Designing a nanobody against the RelE toxin

The target is RelE from Campylobacterota, the toxin of a bacterial toxin–antitoxin addiction module. The site comprises its N-terminal strand and a neighbouring helical surface.

Target sequence: MTFKTTELFDKQAKKLSKKYKNLKNDLKLLIGDFESLHQSSTSIQKNLYKIRLANSNKNKGKSAGYRIYYYVKVEETTYLLTIYDKSDVEIIDEDLLIELIENL

Starting nanobody: EVQLVESGGGLVQAGGSLRLSCAASGFTFSGEFGYWYRQAPGKEREWVAAIDSDGSTNYADSVKGRFTISRDNSKNTVYLQMNSLKPEDTAVYYCNVLKEVSERTWQMYWGQGTQVTVSS

Folding the sequences together gives this model.
Amino acid sequence: MTFKTTELFDKQAKKLSKKYKNLKNDLKLLIGDFESLHQSSTSIQKNLYKIRLANSNKNKGKSAGYRIYYYVKVEETTYLLTIYDKSDVEIIDEDLLIELIENL
Amino acid sequence: EVQLVESGGGLVQAGGSLRLSCAASGFTFSGEFGYWYRQAPGKEREWVAAIDSDGSTNYADSVKGRFTISRDNSKNTVYLQMNSLKPEDTAVYYCNVLKEVSERTWQMYWGQGTQVTVSS
């Protein structure tokens, strides 16, 4: 199973890691448990999904944690498109997601 | 090119201990993430433990305080020390590595697994 990140994802993750020191650990748990977590993720459009990830820095559940949008290709490559903490963003711009997918 | 081989499984009585090993070839454990998973008969595979490149560890709640993940870079091996074993720990244990193979590209590799059976 192959995972790729966008330049945007990397920038967002770097910014978040300055605020939330446990982000790296939270992300590696997501990737390692991905098959199970993907089965319960929210489908947005064809091959486009959103998953909720607990922010271990907050000692709260998944509803208060990170949101990650990702795109799954038929070759079992998963692209991590964007990441944000729910407290920072209420609504994601769908046009941004489409643009990210088109530039893959 | 990358291969992971688990060993150290077997039959043990409840309360006993086992140490699992995951020997890697085709790369050196210096910056890769190491994971242990398990799958019991008729159940989904579940995450057990992880070790980061800097040696930071994390555990599933069901094994905290009983299991310890570690790494020996000189032997290119990741270990899982399992203490106070319970029948519920009976499963095939899988080693998993997440490796950056190029810029912003990560590949996940799996071992073939080792059986652990805990009798009451």
């Amino acid at each position: 199973m192959t995972f790729k990140t966008t330049e945007l994802f990397d920038k967002q993750a770097k910014k978040l890691s300055k605020k939330y020191k446990n982000l790296k650990n939270d992300l590696k748990l997501l990737i390692g448990d991905f098959e199970s977590l993907h089965q319960s993720s929210t489908s947005i459009q064809k091959n486009l999904y959103k998953i909720r990830l607990a922010n271990s820095n907050k000692n709260k559940g998944k509803s208060a944690g990170y949101r990650i949008y990702y795109y799954v290709k038929v070759e079992e490559t998963t692209y991590l498109l964007t990441i944000y903490d729910k407290s920072d963003v209420e609504i994601i711009d769908e046009d941004l997601l489409i643009e990210l997918i088109e530039n893959l | 090119e990358v291969q992971l081989v688990e060993s150290g499984g077997g039959l043990v009585q409840a309360g006993g201990s086992l140490r699992l090993s995951c020997a890697a070839s085709g790369f050196t454990f210096s910056g890769e993430f190491g994971y242990w998973y398990r799958q019991a008969p008729g159940k989904e595979r579940e995450w057990v433990a992880a070790i980061d490149s800097d040696g930071s560890t994390n555990y599933a709640d069901s094994v905290k305080g009983r299991f310890t993940i570690s790494r020996d870079n000189s032997k290119n091996t990741v270990y899982l020390q399992m203490n106070s074993l319970k029948p519920e720990d009976t499963a095939v244990y899988y080693c998993n590595v997440l490796k950056e193979v190029s810029e912003r590209t990560w590949q996940m590799y799996w071992g073939q697994g080792t059986q652990v059976t805990v009798s009451s």

Residues are numbered sequentially along each chain, not by an antibody scheme. Every structure and change in binding described here is computed, and none is measured.

In the starting model, the nanobody's CDR3 runs along the target's strand, pairing backbones at Met1, Phe3 and Thr5. CDR1, CDR2 and part of the framework cover the target from Lys24 to Glu35. Each design is made from, and compared with, the best so far, which I call the parent sequence.

1. The first design puts tyrosine in place of Leu98 in CDR3. Versus the parent sequence, this variant is predicted to be a far weaker binder. Leucine rests against the target's Ile31, a natural pairing of aliphatic side chains. With tyrosine the complex cannot be placed reliably, so there are no new contacts to read, though the ring may simply be too bulky.

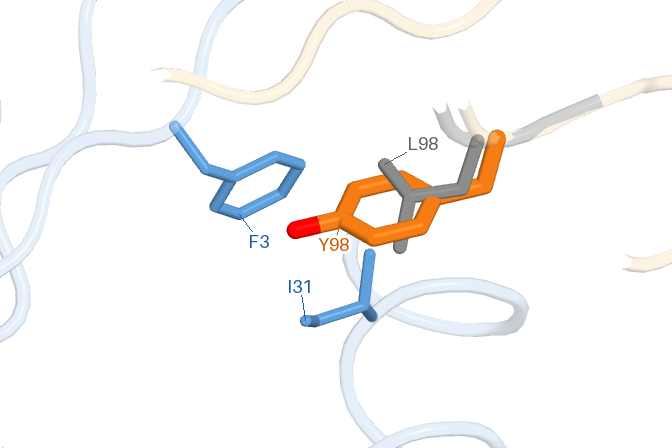
Tyrosine in place of Leu98 near the target's Phe3 and Ile31, with the old side chain gray, the new one orange and target residues blue. In every panel, a dashed line is a polar contact in that particular model; only those that persist from model to model count as bonds in the text.

2. Next come histidine in place of Gln107 and tryptophan in place of Met108, both in CDR3. Compared with the parent sequence, the binder carrying them shows a large predicted loss of affinity. Gln107 hydrogen-bonds to the target's Thr2 and the backbone of Met1, while Met108 pairs backbones with Met1 and lies against Met1, Phe3 and Ile31. The variant has no dependable binding geometry. Rigid rings may fit poorly here, but neither swap can be singled out.

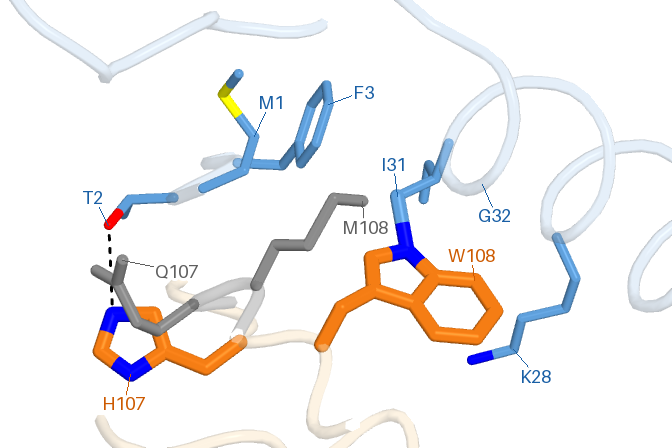
Histidine in place of Gln107 and tryptophan in place of Met108, with the target's Met1, Thr2, Phe3 and Ile31 among the residues drawn.

3. With aspartate in place of Asn58 in CDR2 and asparagine in place of Thr105 in CDR3, the modelled interaction is badly undermined. In the parent sequence, Asn58 touches the target's Asn25 and Thr105 leans on its Lys4. Again the model finds no convincing arrangement. Threonine's branched side chain suits an extended backbone, which might matter, but the new charge at 58 could equally be responsible.

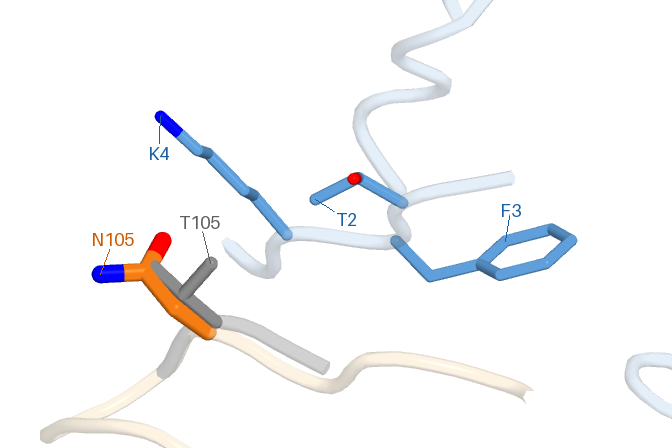
Asparagine in place of Thr105, beside the target's Thr2, Phe3 and Lys4.

4. Versus the parent sequence, the variant with lysine in place of Met108 is probably about as good a binder. Lysine keeps the backbone bond to the target's Met1 and the packing on Phe3 and Ile31. It adds contact with Gly32, hydrogen bonds to the Ile31 and Gly32 backbones, and a salt bridge to Glu35. Packing on Met1 goes, as does the binder's Asn58 contact with Asn25. Those losses, and the cost of stripping water from a charge, may cancel the gains. Methionine stays.

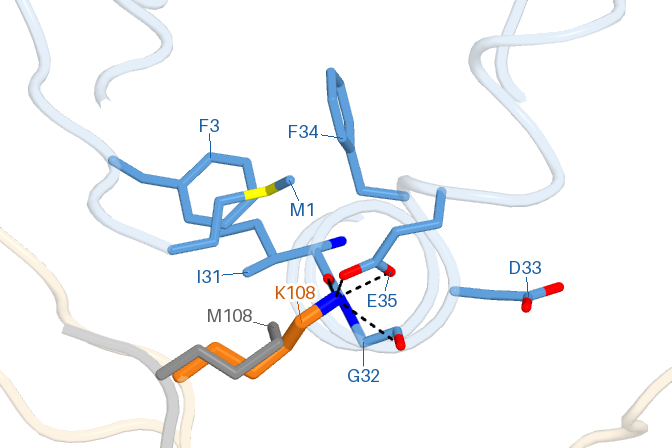
Lysine in place of Met108, with the target's Met1, Phe3, Ile31, Gly32 and Glu35 among the residues drawn.

5. Compared with the parent sequence, the binder with tryptophan in place of Phe33 in CDR1 shows a large predicted gain in affinity. Phenylalanine lies on the target's Lys24 and Lys28; the indole keeps both and reaches Leu27 too. Lysine's long hydrocarbon stem makes a good bed for an aromatic ring, and the broader ring plausibly fills it better. Elsewhere, the binder's Tyr35 picks up Ile31, Trp47 picks up Gly32, and the Ser56 backbone bonds to Lys28. This design becomes the parent sequence.

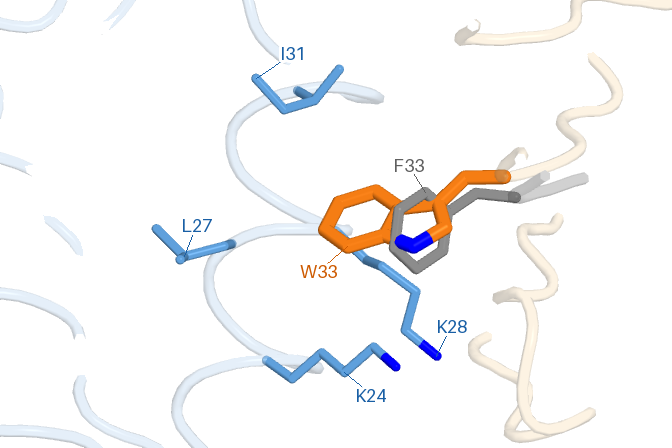
Tryptophan in place of Phe33, by the target's Lys24, Leu27, Lys28 and Ile31.

6. With proline in place of Glu103 in CDR3, the computed interaction is essentially undisturbed. Neither residue makes lasting contact with the target. The loop seems to tolerate both the lost charge and proline's restricted backbone, and the swap is not kept.

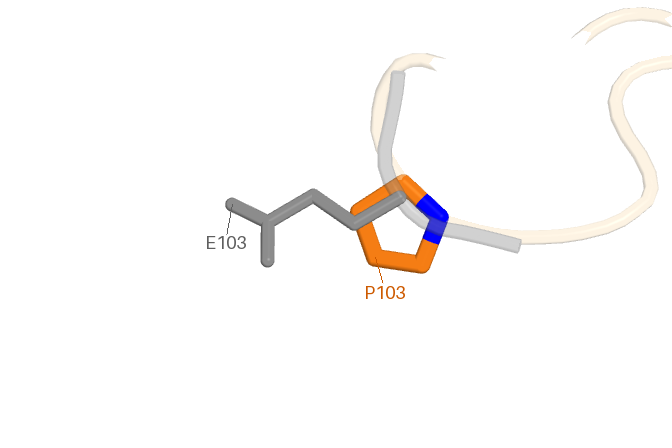
Proline in place of Glu103, with no target residue near enough to draw.

7. This design has aspartate in place of Ser56 in CDR2 and glutamine in place of Met108. Versus the parent sequence, it is probably the stronger binder. Asp56 keeps the backbone hydrogen bond to the target's Lys28. Gln108 keeps its backbone pairing with Met1 and its contact with Phe3, but gives up Ile31. The contacts do not explain the gain; extra negative charge near the target's lysines might help, but neither swap is tested alone. Both pass into the parent sequence.

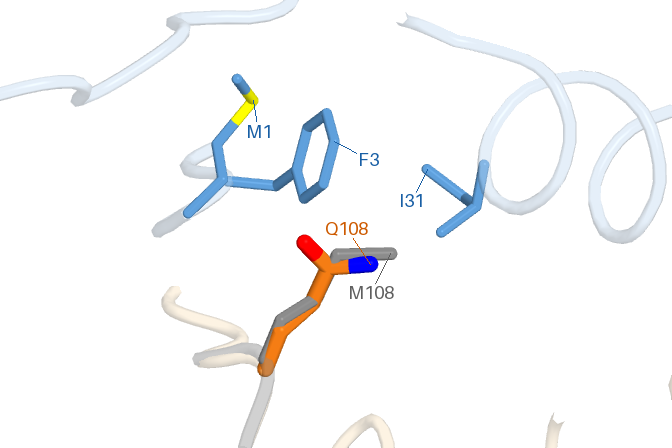
Glutamine in place of Met108, near the target's Met1, Phe3 and Ile31.

8. Now we have histidine in place of Tyr35 in CDR1 and aspartate in place of Ser53 in CDR2. Against the parent sequence, this binder shows a steep predicted drop in affinity. Tyrosine hydrogen-bonds to the backbone of the target's Lys28 and covers Ile31 and Gly32, whereas the shorter histidine only grazes Lys28 and Gly32. Asp53 turns serine's marginal contact with Lys24 into a salt bridge. Losing tyrosine's reach is the likelier cause, although the design does not separate the swaps.

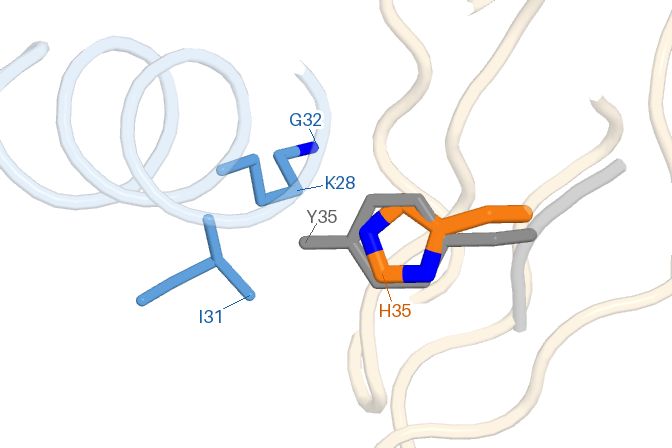
Histidine in place of Tyr35, next to the target's Lys28, Ile31 and Gly32.

9. With glutamine in place of Glu100 and proline in place of Glu103, the predicted interaction is much as before. Neither CDR3 position engages the target steadily, before or after, and an added contact between the binder's Gln108 and the target's Met1 brings no evident benefit. These acidic side chains look dispensable, but the parent sequence stands.

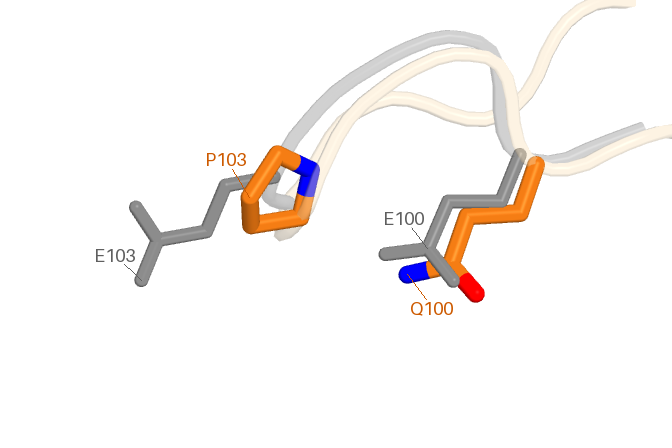
Glutamine in place of Glu100 and proline in place of Glu103, with no target residue in drawing range.

10. Versus the parent sequence, the variant with histidine in place of Lys99 in CDR3 is probably the weaker binder. Neither side chain holds on to the target, and the binder's Gln108 actually gains contact with Met1, so the interface offers no explanation. Lysine may help support the loop's shape, and it is retained.

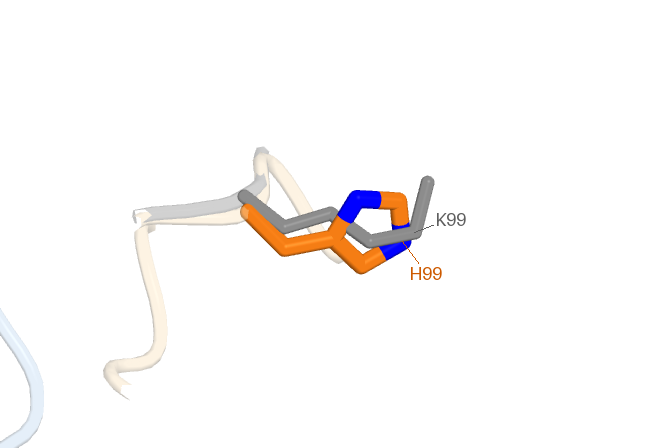
Histidine in place of Lys99, with no target residue close enough to show.

11. Tyrosine in place of Leu98 returns, now alongside Trp33, Asp56 and Gln108. Compared with the parent sequence, the binder shows a large computed loss of affinity. This time the contacts can be read: tyrosine keeps leucine's hold on the target's Ile31 and extends to Phe3. However, the binder's Tyr35 loses Ile31, and Gln108 trades Phe3 for Met1. The ring appears to crowd its neighbours, which would also fit the first design.

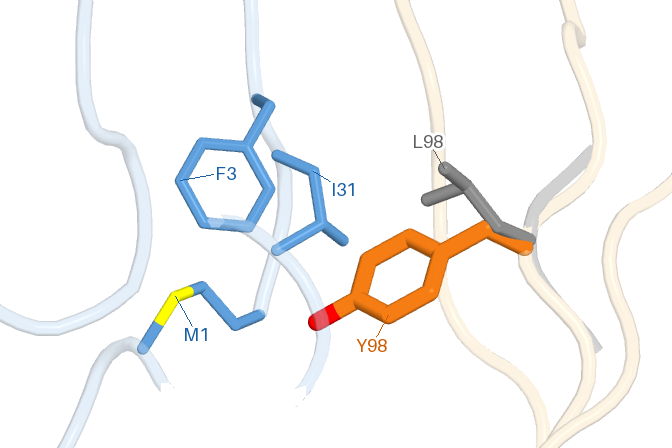
Tyrosine in place of Leu98, near the target's Met1, Phe3 and Ile31.

12. With arginine in place of Gln107, the modelled interaction is about unchanged. In the current parent sequence glutamine only brushes the target's Met1 and Thr2, and arginine does the same. The position seems to accept either long, polar side chain, and glutamine stays.

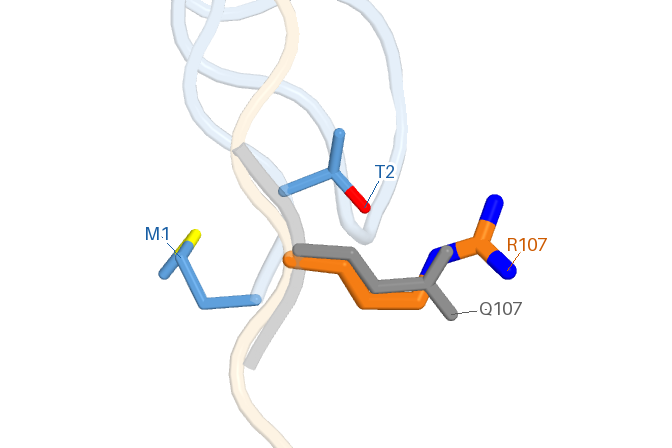
Arginine in place of Gln107, beside the target's Met1 and Thr2.

13. Versus the parent sequence, the variant with glycine in place of Ser53 is probably an equally good binder. Serine's faint contact with the target's Lys24 disappears, and the binder's Gln108 gains Met1. The hydroxyl apparently contributes little, but removing it offers no advantage, so the swap is dropped.

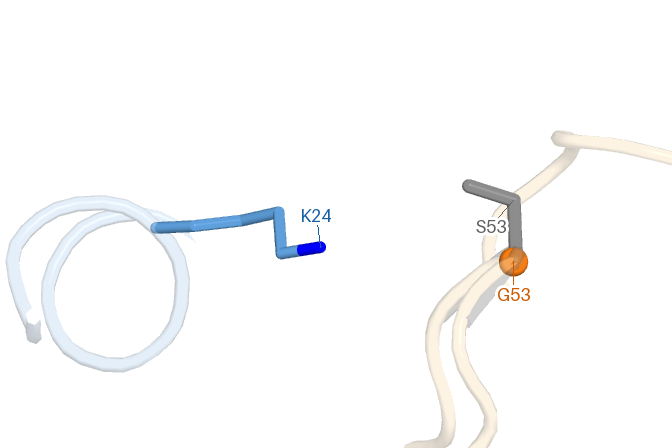
Glycine in place of Ser53, near the target's Lys24.

14. Compared with the parent sequence, the binder with glycine in place of Asp54 in CDR2 shows a predicted loss of affinity. Aspartate forms a salt bridge with the target's Lys24, which glycine cannot replace. The binder's Trp33 also loses Leu27, while Asn58 gains Leu29. The charge pair probably helps directly and may also steady the lysine beside the indole. Aspartate is kept.

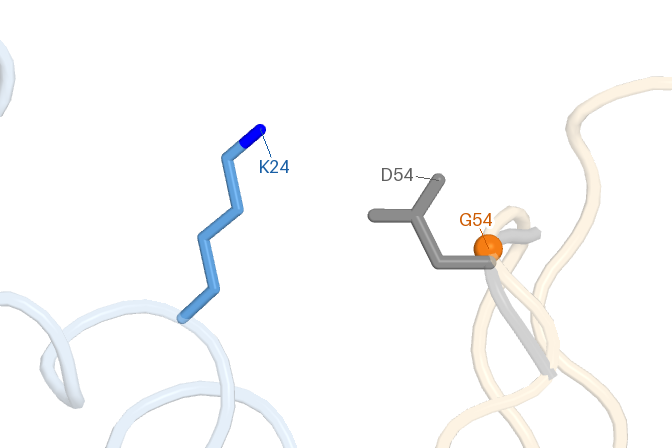
Glycine in place of Asp54, near the target's Lys24.

15. With serine in place of Asn58, the interaction is predicted to weaken. In this parent sequence, asparagine both lies against the target's Lys28 and hydrogen-bonds to it. Serine makes only glancing contact with Asn25 and Lys28, presumably because it is too short. A new contact between the binder's Arg104 and the target's Thr6 does not make up the difference, and asparagine stays.

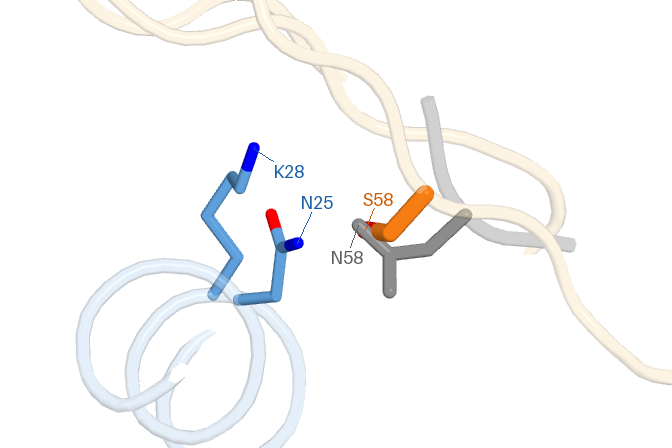
Serine in place of Asn58, by the target's Asn25 and Lys28.

16. Versus the parent sequence, the variant with serine in place of Trp33 is expected to be a far weaker binder. The indole's packing on the target's Lys24, Leu27 and Lys28 vanishes, and serine finds no stable partner. The binder's Tyr35 also loses its bond to the Lys28 backbone, though Asn58 gains Leu29. Together with the fifth design, this suggests that a broad aromatic surface is what counts here.

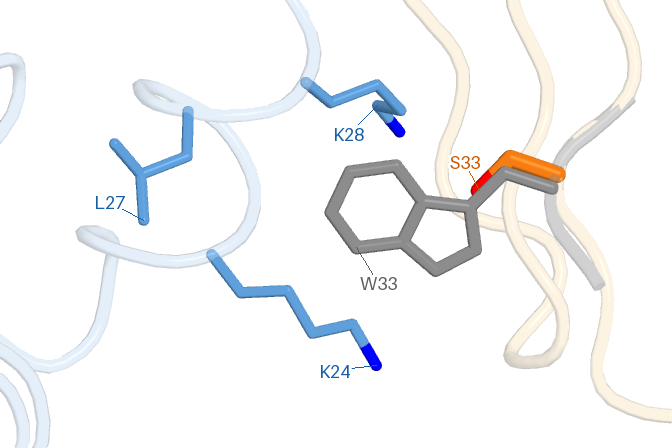
Serine in place of Trp33, by the target's Lys24, Leu27 and Lys28.

The best design overall is the seventh, with tryptophan in place of Phe33, aspartate in place of Ser56 and glutamine in place of Met108. Its interface is modelled with confidence, and it is predicted to bind far better than the starting nanobody.

Final sequence: EVQLVESGGGLVQAGGSLRLSCAASGFTFSGEWGYWYRQAPGKEREWVAAIDSDGDTNYADSVKGRFTISRDNSKNTVYLQMNSLKPEDTAVYYCNVLKEVSERTWQQYWGQGTQVTVSS

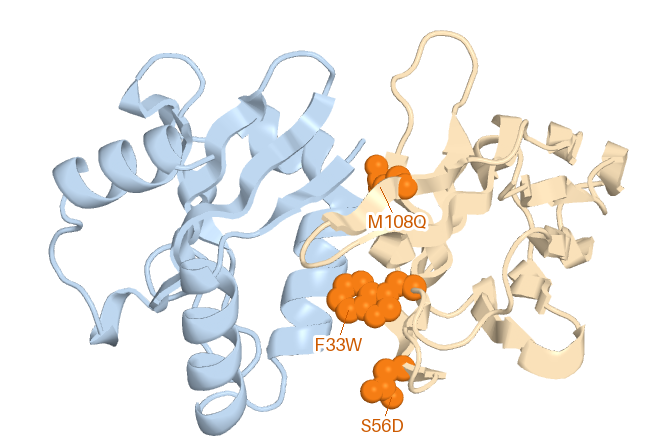
The final complex, with the target pale blue, the binder pale orange and the side chains that differ from the start as orange spheres.

Against this target, the predictions favor a large aromatic at binder position 33, lying across the target's Lys24, Leu27 and Lys28. They favor acidic and polar partners around those lysines: Asp54 for Lys24, and Asp52 and Asn58 for Lys28. Beside the target's Ile31 they favor a compact leucine at 98 and probably tyrosine at 35, which also reaches the Lys28 backbone.

The best model also relies on contacts whose importance is untested. The binder's framework residues Tyr37 and Trp47 cover the target's Gly32, Arg45 pairs with Glu35, and Glu44 bonds to Gln39. The backbones of Arg104, Trp106 and Gln108 pair with the target's strand.

Long, flexible side chains appear acceptable at binder positions 107 and 108, and positions 53, 100 and 103 show some latitude. The predictions argue against tyrosine at 98, histidine at 99, shortening the side chains at 33, 54 or 58, and introducing rings at 107 and 108 together.